# Antibody Fv variants against phosphoribosyl-AMP cyclohydrolase

Target, bacterial phosphoribosyl-AMP cyclohydrolase: MENIKINNLKYDSNGLIPTVVQERETKEILMVAYSNKESLEMTIKNKFGYFWSRSKNKLWKKGETSGNLLKLFNIYTDCDNDTLIFEVELQGSAACHTGSRSCFFKKIEE

Starting Fv, with VH and VL each numbered sequentially: VH: QVQLQESGAELVRPGASVKLSCKASGYTVTDYFMNWVKQRPGQGLEWIGNIVPAPGIINYNQKFKDKATLTVDKSSNTAYIQLSSPTSEDSAVYYCTRKSSIGHYWGQGTTLTVSA VL: DIQLTQSPALMSASPGEKVTMTCSASSSIYDVYWYQQKPRSSPKPWIYLTSRLASGVPARFSGSGSGTSYSLTISSMEAEDAATYYCQQEKGAKLTFGGGTKLELK

Predicted complex (target, then binder):
Amino acid sequence: MENIKINNLKYDSNGLIPTVVQERETKEILMVAYSNKESLEMTIKNKFGYFWSRSKNKLWKKGETSGNLLKLFNIYTDCDNDTLIFEVELQGSAACHTGSRSCFFKKIEE
Amino acid sequence: QVQLQESGAELVRPGASVKLSCKASGYTVTDYFMNWVKQRPGQGLEWIGNIVPAPGIINYNQKFKDKATLTVDKSSNTAYIQLSSPTSEDSAVYYCTRKSSIGHYWGQGTTLTVSA
Amino acid sequence: DIQLTQSPALMSASPGEKVTMTCSASSSIYDVYWYQQKPRSSPKPWIYLTSRLASGVPARFSGSGSGTSYSLTISSMEAEDAATYYCQQEKGAKLTFGGGTKLELK
């Protein structure tokens, strides 16, 4: 496993990097959000998922009010250093604001 | 390796407040919801409430909101439930459980008997 | 608030019989969890995420369902399967348990 420092990540023109959240026990893909350098540093420091809200233009801690926290275990990046995976344990029952366990519950019809 | 060790059986008089404990090992108690569940003799499981370590959210079943107080002591890695003004209806086995995506880890249960 | 209703409350089965018990939700939910409990023991995780068997659960057990209707099935009853089974759901970190189905060996 190759180790990469956060300063070597490739952020987009808005300083953002897409971040996939995967449940470590079940391997489910729970949600996708965006990180910037600040939210990533908060995630590493506190061991819980923090993200950057594009719509509200601010840092947010996932589950801060609902208790659906994302306890961090590991962070991975891809071959181009432009996407993150947060490997987490979901502390509550729902990663999605709709109450669903995963945000990926709608199937596209072929 | 996750284990939940509950306190021993309790016999209390009506009205005498009681505090039951659940010591966690194999993880840090503040990192996960701790749930408390009541089971009266011959009856089913009844959720009392839970406490999440950060930011310290506490959820109660409305039935127990004036009966139970949930706390966590980080230094001893122990969760507590305190029952106020116990009556015979509070005589039950009390379980602590920790959430995981594959189910719950359960303590062995603490029998509380409220005698006349 | 979501209520879980288990049916039947009590049932019997002879060794080798197929057993099916149900868990109905008052409104649509995403998944149920099942627990097995024997006398003087804490509940044991049995089926998680509706259909996945917990570690050590015999392959004769299965779970299914969606929306408001869920079931636990034993393809061929064995004596050790006699127990009380509880369904459970979680919404917003709050838990709801069904009333239980007591399965007895006939």

All structures and binding effects here are computed rather than measured, and they may be mistaken.

## 1. VH V52→L

VH V52 lies in CDR-H2. The starting Fv cannot be placed reliably on the target, so the valine has no known partners. My read on V52→L is a predicted gain in affinity, and the variant becomes the baseline.

The Fv now settles into a defined position, with VH L52 against target L69. The longer side chain probably reaches a hydrophobic surface that valine cannot.

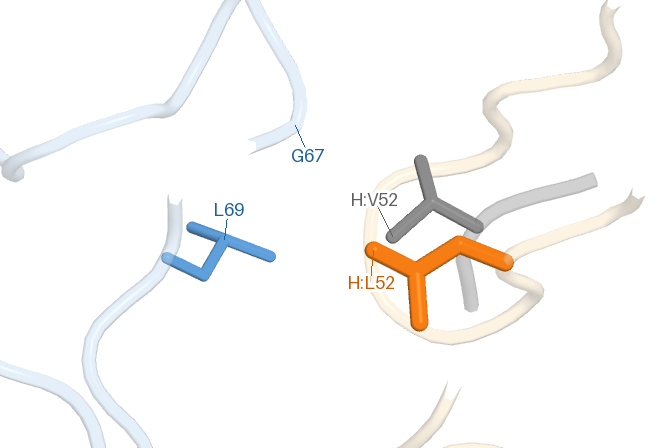
VH V52→L near target G67 and L69, with the old side chain in gray, the new one in orange and target residues in blue. Each close-up shows one of several predicted models, with close polar atoms joined by dashes; the discussion ignores those that don't recur across predictions.

## 2. VH L52→M

VH L52 rests against target L69. After L52→M, the binder is predicted to hold the target more tightly than the baseline does, so the methionine is carried forward.

VH M52 keeps target L69 and adds F48 and Q91, perhaps because an unbranched, flexible chain can follow more of this surface. Elsewhere, VL G92 gains a backbone-to-backbone hydrogen bond with target S93. VH F33 loses touch with target G67, and VH K99 loses its hydrogen bond to the backbone of target G92.

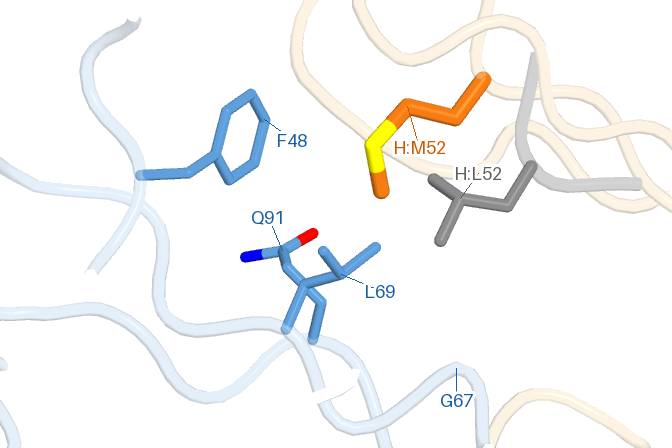
VH L52→M with target F48, G67, L69 and Q91.

## 3. VL L49→E

VL L49, in CDR-L2, lies against target R101. With L49→E in place, modelled binding is far weaker than for the baseline, which stays as it is.

The variant has no dependable docking position. Glutamate might seem a natural partner for arginine, but arginine also offers a long aliphatic stem to lean on. Replacing that nonpolar contact with a charge that is costly to bury may explain the loss.

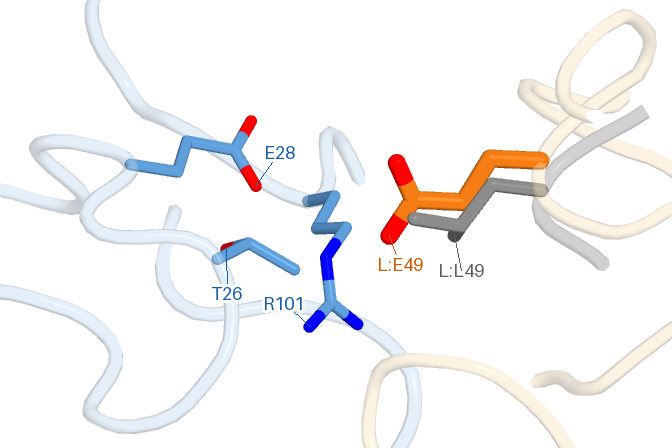
VL L49→E with target T26, E28 and R101.

## 4. VL K91→Y

VL K91, in CDR-L3, only grazes target S93. Should the binder carry K91→Y, its affinity is expected to hold steady. The baseline keeps lysine.

The tyrosine makes the same faint contact. Trading a charge for a ring probably matters little because neither side chain really engages the target.

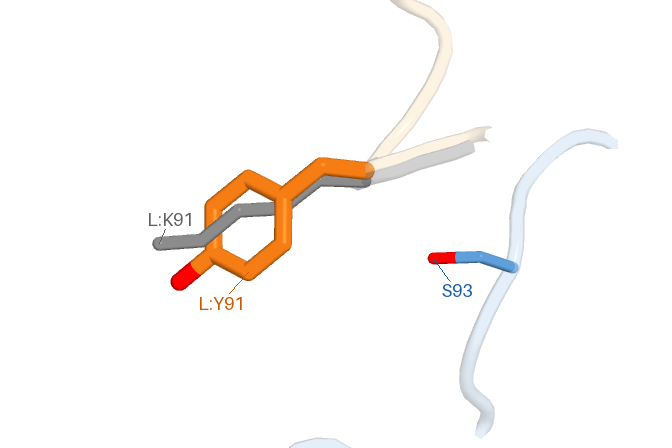
VL K91→Y beside target S93.

## 5. VL E90→N/G92→T

Both CDR-L3 residues meet target S93. VL E90 lies against it and shares a hydrogen bond involving the backbone, while VL G92 bonds to it through its own backbone. After E90→N/G92→T, the modelled interface is far less stable, and the pair is dropped.

The Fv no longer docks convincingly. A branched threonine could crowd a close backbone approach that glycine allows, or asparagine could fail to replace glutamate. The two effects cannot be separated here.

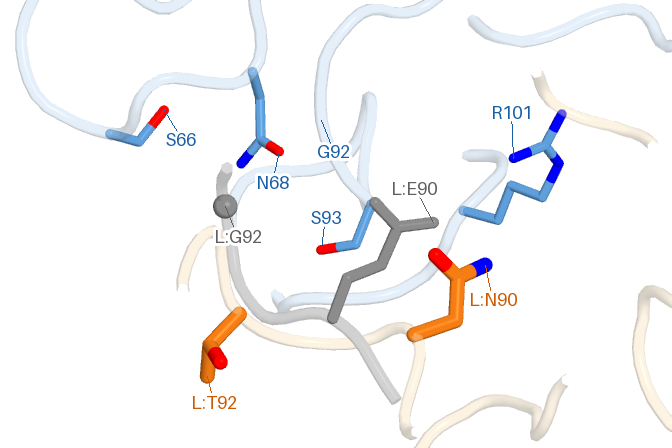
VL E90→N/G92→T laid onto the baseline pose, with target S66, N68, G92, S93 and R101.

## 6. VH F33→L

VH F33, in CDR-H1, presses against target Q91. I read F33→L as a large predicted loss in affinity, so the phenylalanine stays.

No trustworthy complex emerges. Leucine is also hydrophobic, which suggests that this position needs the reach or flat face of an aromatic ring as well.

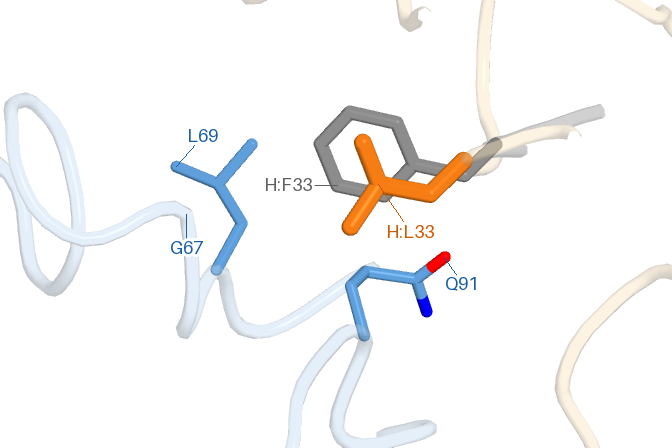
VH F33→L with target G67, L69 and Q91.

## 7. VH D31→L

VH D31, in CDR-H1, lies along target K71 and forms a salt bridge with it. After D31→L, the binder is predicted to hold on about as tightly as the baseline, and the mutation is not kept.

The leucine touches target K47, F48 and K71. The salt bridge to K71 is gone, as is the one between VH R98 and target E89. Broader nonpolar contact may roughly repay the lost charge pairing.

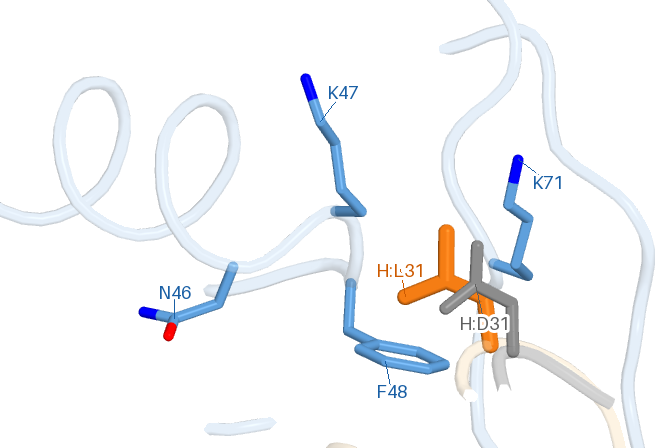
VH D31→L with target N46, K47, F48 and K71.

## 8. VH F33→Y/P55→F

VH F33 contacts target Q91, and VH P55, in CDR-H2, contacts target F48. With F33→Y/P55→F in place, computed binding is stronger, and both mutations enter the baseline.

VH Y33 keeps target Q91, adds L69 and hydrogen-bonds to the backbone of G67. VH F55 covers target F48 and L69. VH A54 also comes against target F48, while VH K99 leaves target Q91. Tyrosine preserves the ring while adding a hydroxyl, and phenylalanine offers more hydrophobic surface than proline. Either or both could account for the gain.

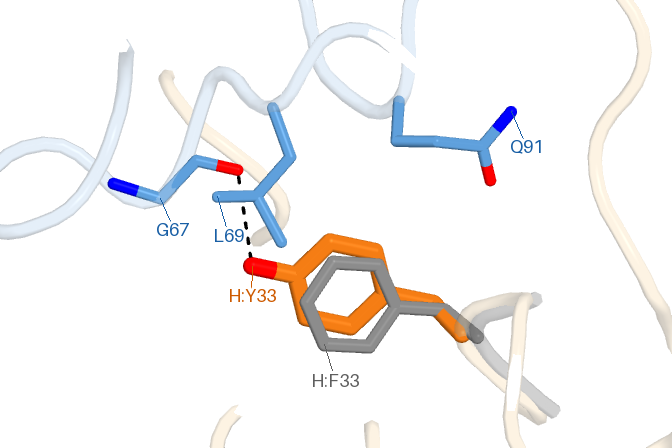
VH F33→Y, one of the two mutations, with target G67, L69 and Q91.

## 9. VH I102→R

VH I102, in CDR-H3, rests on target E25. If the binder carries I102→R, its predicted affinity stays level, so the baseline is unchanged.

Despite its opposite charge, the arginine only brushes target E25 and forms no salt bridge. VH S101 also loses a backbone hydrogen bond with that glutamate. A nearby complementary charge seems to offer little unless the side chains actually pair.

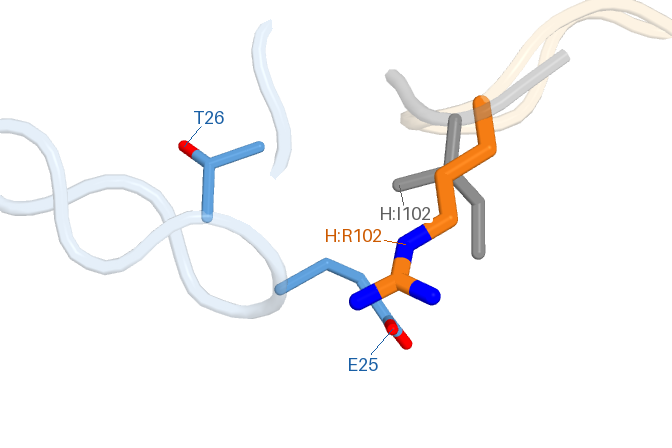
VH I102→R with target E25 and T26.

## 10. VH A54→V

VH A54, in CDR-H2, touches target F48. The modelled interface after A54→V is about as stable as before, and alanine is retained.

Valine touches the same ring. VH F55 gains target K61, but VH M52 loses target F48, so the added bulk appears to redistribute contact without improving it.

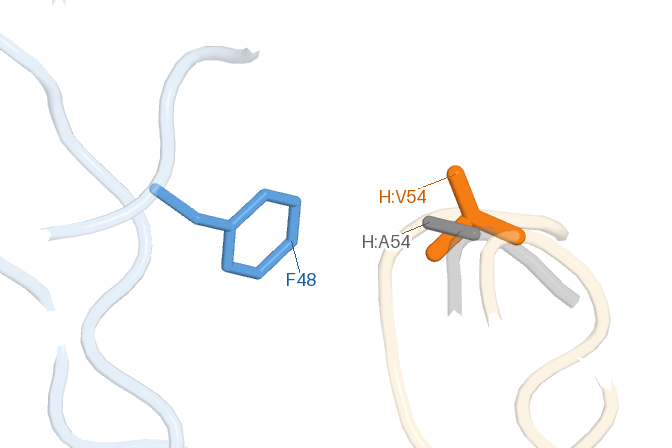
VH A54→V beside target F48.

## 11. VL R52→S

VL R52, in CDR-L2, makes only a glancing contact with target T26. My read on R52→S is no real difference in predicted affinity. The baseline keeps arginine.

Serine has no lasting contact with the target, and VH F55 again picks up target K61. The arginine probably contributes little in this baseline.

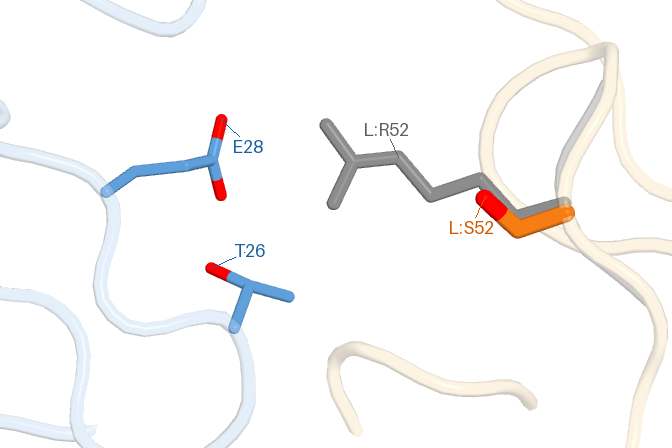
VL R52→S with target T26 and E28.

## 12. VH R98→H/S101→K

In CDR-H3, VH R98 forms a salt bridge with target E89. VH S101 hydrogen-bonds to target E23 and R101, and sits against target E25 with a backbone hydrogen bond. After R98→H/S101→K, the binder is predicted to hold the target more loosely, and the pair is set aside.

The histidine makes no persistent contact. The lysine forms a salt bridge with target E25, but the serine's hydrogen bonds are gone. VH I102 leaves target E25, and VH K99 moves away from the like charge of target R101. The new charge pair apparently cannot make up for what is lost, though neither mutation can be blamed alone.

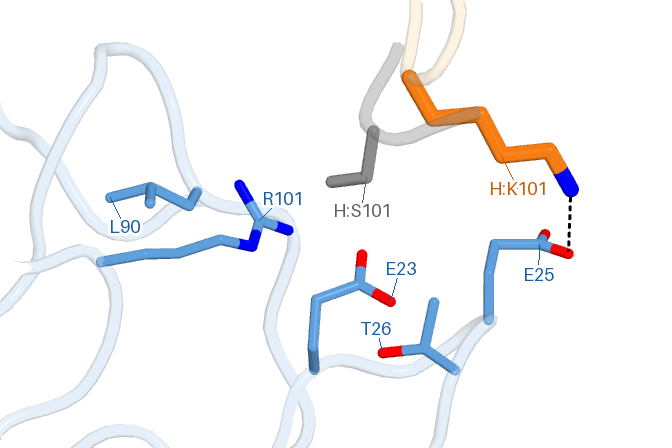
VH S101→K, one of the two mutations, with target E23, E25, T26, L90 and R101.

## 13. VH I102→V

The baseline's VH I102 lies against target E25. With I102→V in place, predicted binding is about the same, so isoleucine remains.

Valine preserves the contact, suggesting that isoleucine's extra carbon adds little.

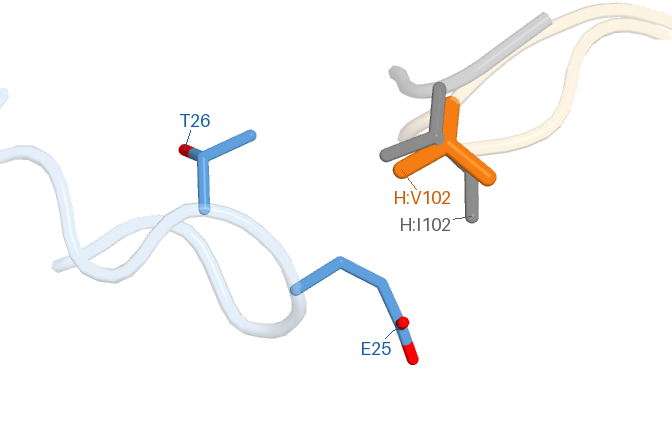
VH I102→V with target E25 and T26.

## 14. VL A93→S

VL A93, in CDR-L3, skims target G67 and G92. Should the binder carry A93→S, its affinity is expected to change little. The mutation is not adopted.

The hydroxyl finds no steady partner on the target. VH I102 loses contact with target E25, and VL E90 with target G92. These contacts seem too peripheral to shift the outcome.

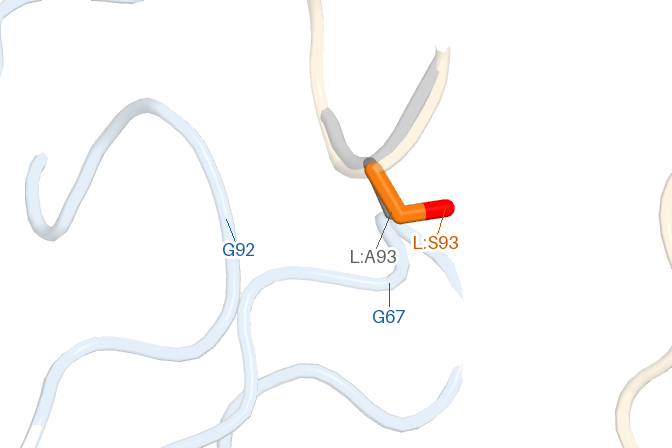
VL A93→S with target G67 and G92.

## 15. VH A54→H

VH A54 still sits against target F48. After A54→H, the computed interface is more stable, and this variant becomes the baseline.

The histidine also contacts target F48. VH F55 gains target K61, while VH M52 loses target Q91. The K61 contact appeared in neutral variants too, so it is unlikely to explain the gain. Since valine brought no benefit here, histidine's flat, polar ring may suit the site better than aliphatic bulk.

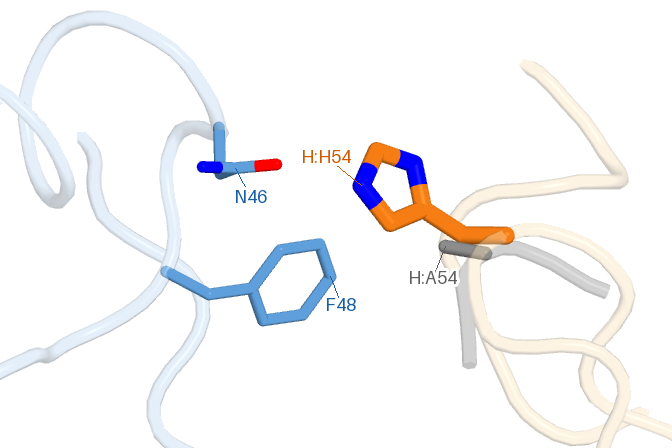
VH A54→H with target N46 and F48.

## 16. VH D31→S/S101→N

VH D31 lies along target K71 and forms a salt bridge with it. VH S101 hydrogen-bonds to target E23 and E25 and nestles against the latter. I read D31→S/S101→N as a large drop in predicted affinity, and the baseline stands.

The complex can no longer be placed reliably. Serine at VH 31 gives up the charge without offering the nonpolar surface that leucine did. Asparagine at VH 101 may be too large for the serine's hydrogen-bonding geometry. Either change could be responsible.

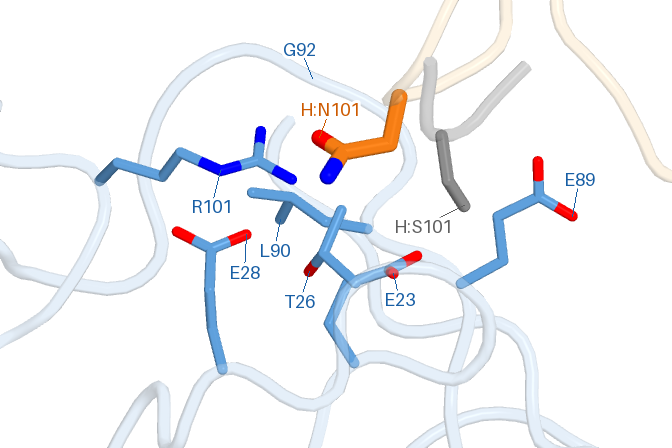
VH S101→N, from the double variant laid onto the baseline pose, with target E23, T26, E28, E89, L90, G92 and R101.

## 17. VH I102→R

In the baseline that carries VH H54, VH I102 only lightly touches target E25 and T26. After I102→R, the modelled hold on the target is about as tight as the baseline's, so isoleucine stays.

This time the arginine hydrogen-bonds to the backbone of target E25, and VL R52 gains a salt bridge with target E28. VH S101 loses its backbone hydrogen bond with target E25. The changes may offset each other, and VH 102 again looks tolerant.

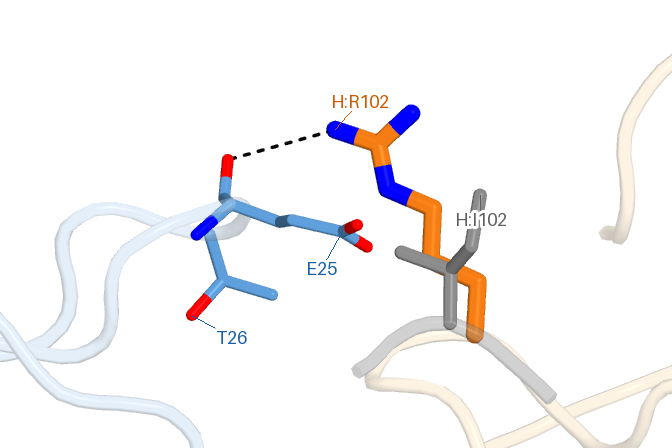
VH I102→R with target E25 and T26.

## 18. VH H104→F

VH H104, in CDR-H3, has no sustained contact with the target. With H104→F in place, predicted binding is stronger, and the mutation is kept.

The phenylalanine does not engage the target either. VL Y30 gains contact with target T98, while VH S101 loses its hydrogen bonds with target E25. These contacts do not clearly explain the gain. An indirect effect on loop shape or on the fit between VH and VL is possible.

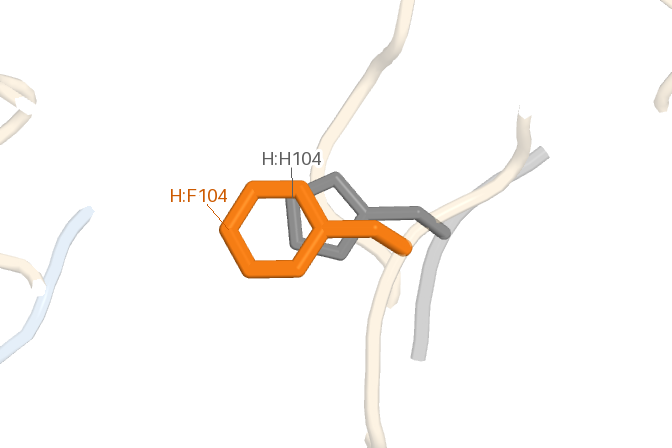
Close-up of VH H104→F, with no target residue near enough to be drawn.

## The best design

The best design carries VH F33→Y/V52→M/A54→H/P55→F/H104→F and an unchanged VL. It is predicted to bind far better than the starting Fv, with a confidently modelled interface.

Its sequence is: VH: QVQLQESGAELVRPGASVKLSCKASGYTVTDYYMNWVKQRPGQGLEWIGNIMPHFGIINYNQKFKDKATLTVDKSSNTAYIQLSSPTSEDSAVYYCTRKSSIGFYWGQGTTLTVSA VL: DIQLTQSPALMSASPGEKVTMTCSASSSIYDVYWYQQKPRSSPKPWIYLTSRLASGVPARFSGSGSGTSYSLTISSMEAEDAATYYCQQEKGAKLTFGGGTKLELK

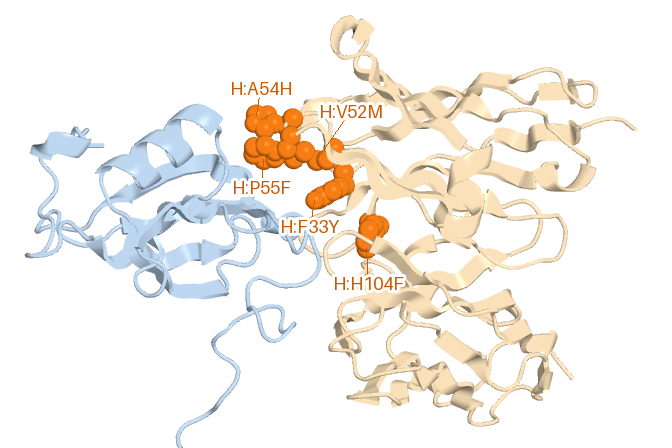
The final complex, with the target in pale blue, the binder in pale orange and side chains that differ from the start as orange spheres.

## What this target wants from a binder

The predictions favor hydrophobic and aromatic cover over target F48 and L69. Flexible VH M52 and aromatic VH F55 contact both, and VH H54 lies against target F48 while hydrogen-bonding to the backbone of N46. VH 33 appears to need a ring: its tyrosine spans target G67, L69 and Q91 and bonds to the G67 backbone. The support for VH Y33 and F55 is joint, since they arrive together.

Beside this patch, the favored design meets charged target residues with well-placed polar side chains. VH D31 pairs with target K71, although leucine is tolerated there in an earlier baseline. VH R98 pairs with target E89, which also takes hydrogen bonds from VH Y32 and S101. That small serine bonds to target E23 as well, and both double variants that enlarge it fare worse.

On VL, the predictions favor keeping nonpolar L49 against target R101, and E90 and G92 against target S93. VL Y30 lies across target T98, G99 and S100, and VL R52 pairs with target E28. Away from direct contact, phenylalanine is preferred to histidine at VH 104 for unclear reasons. VH 102 and VL 52, 91 and 93 accept the substitutions tried, without benefit.

The predictions argue against leucine in place of the ring at VH 33, glutamate at VL 49, and the pairs VL E90→N/G92→T, VH R98→H/S101→K and VH D31→S/S101→N. They favor shape fit and existing hydrogen bonds over adding a charge simply because an opposite one lies nearby.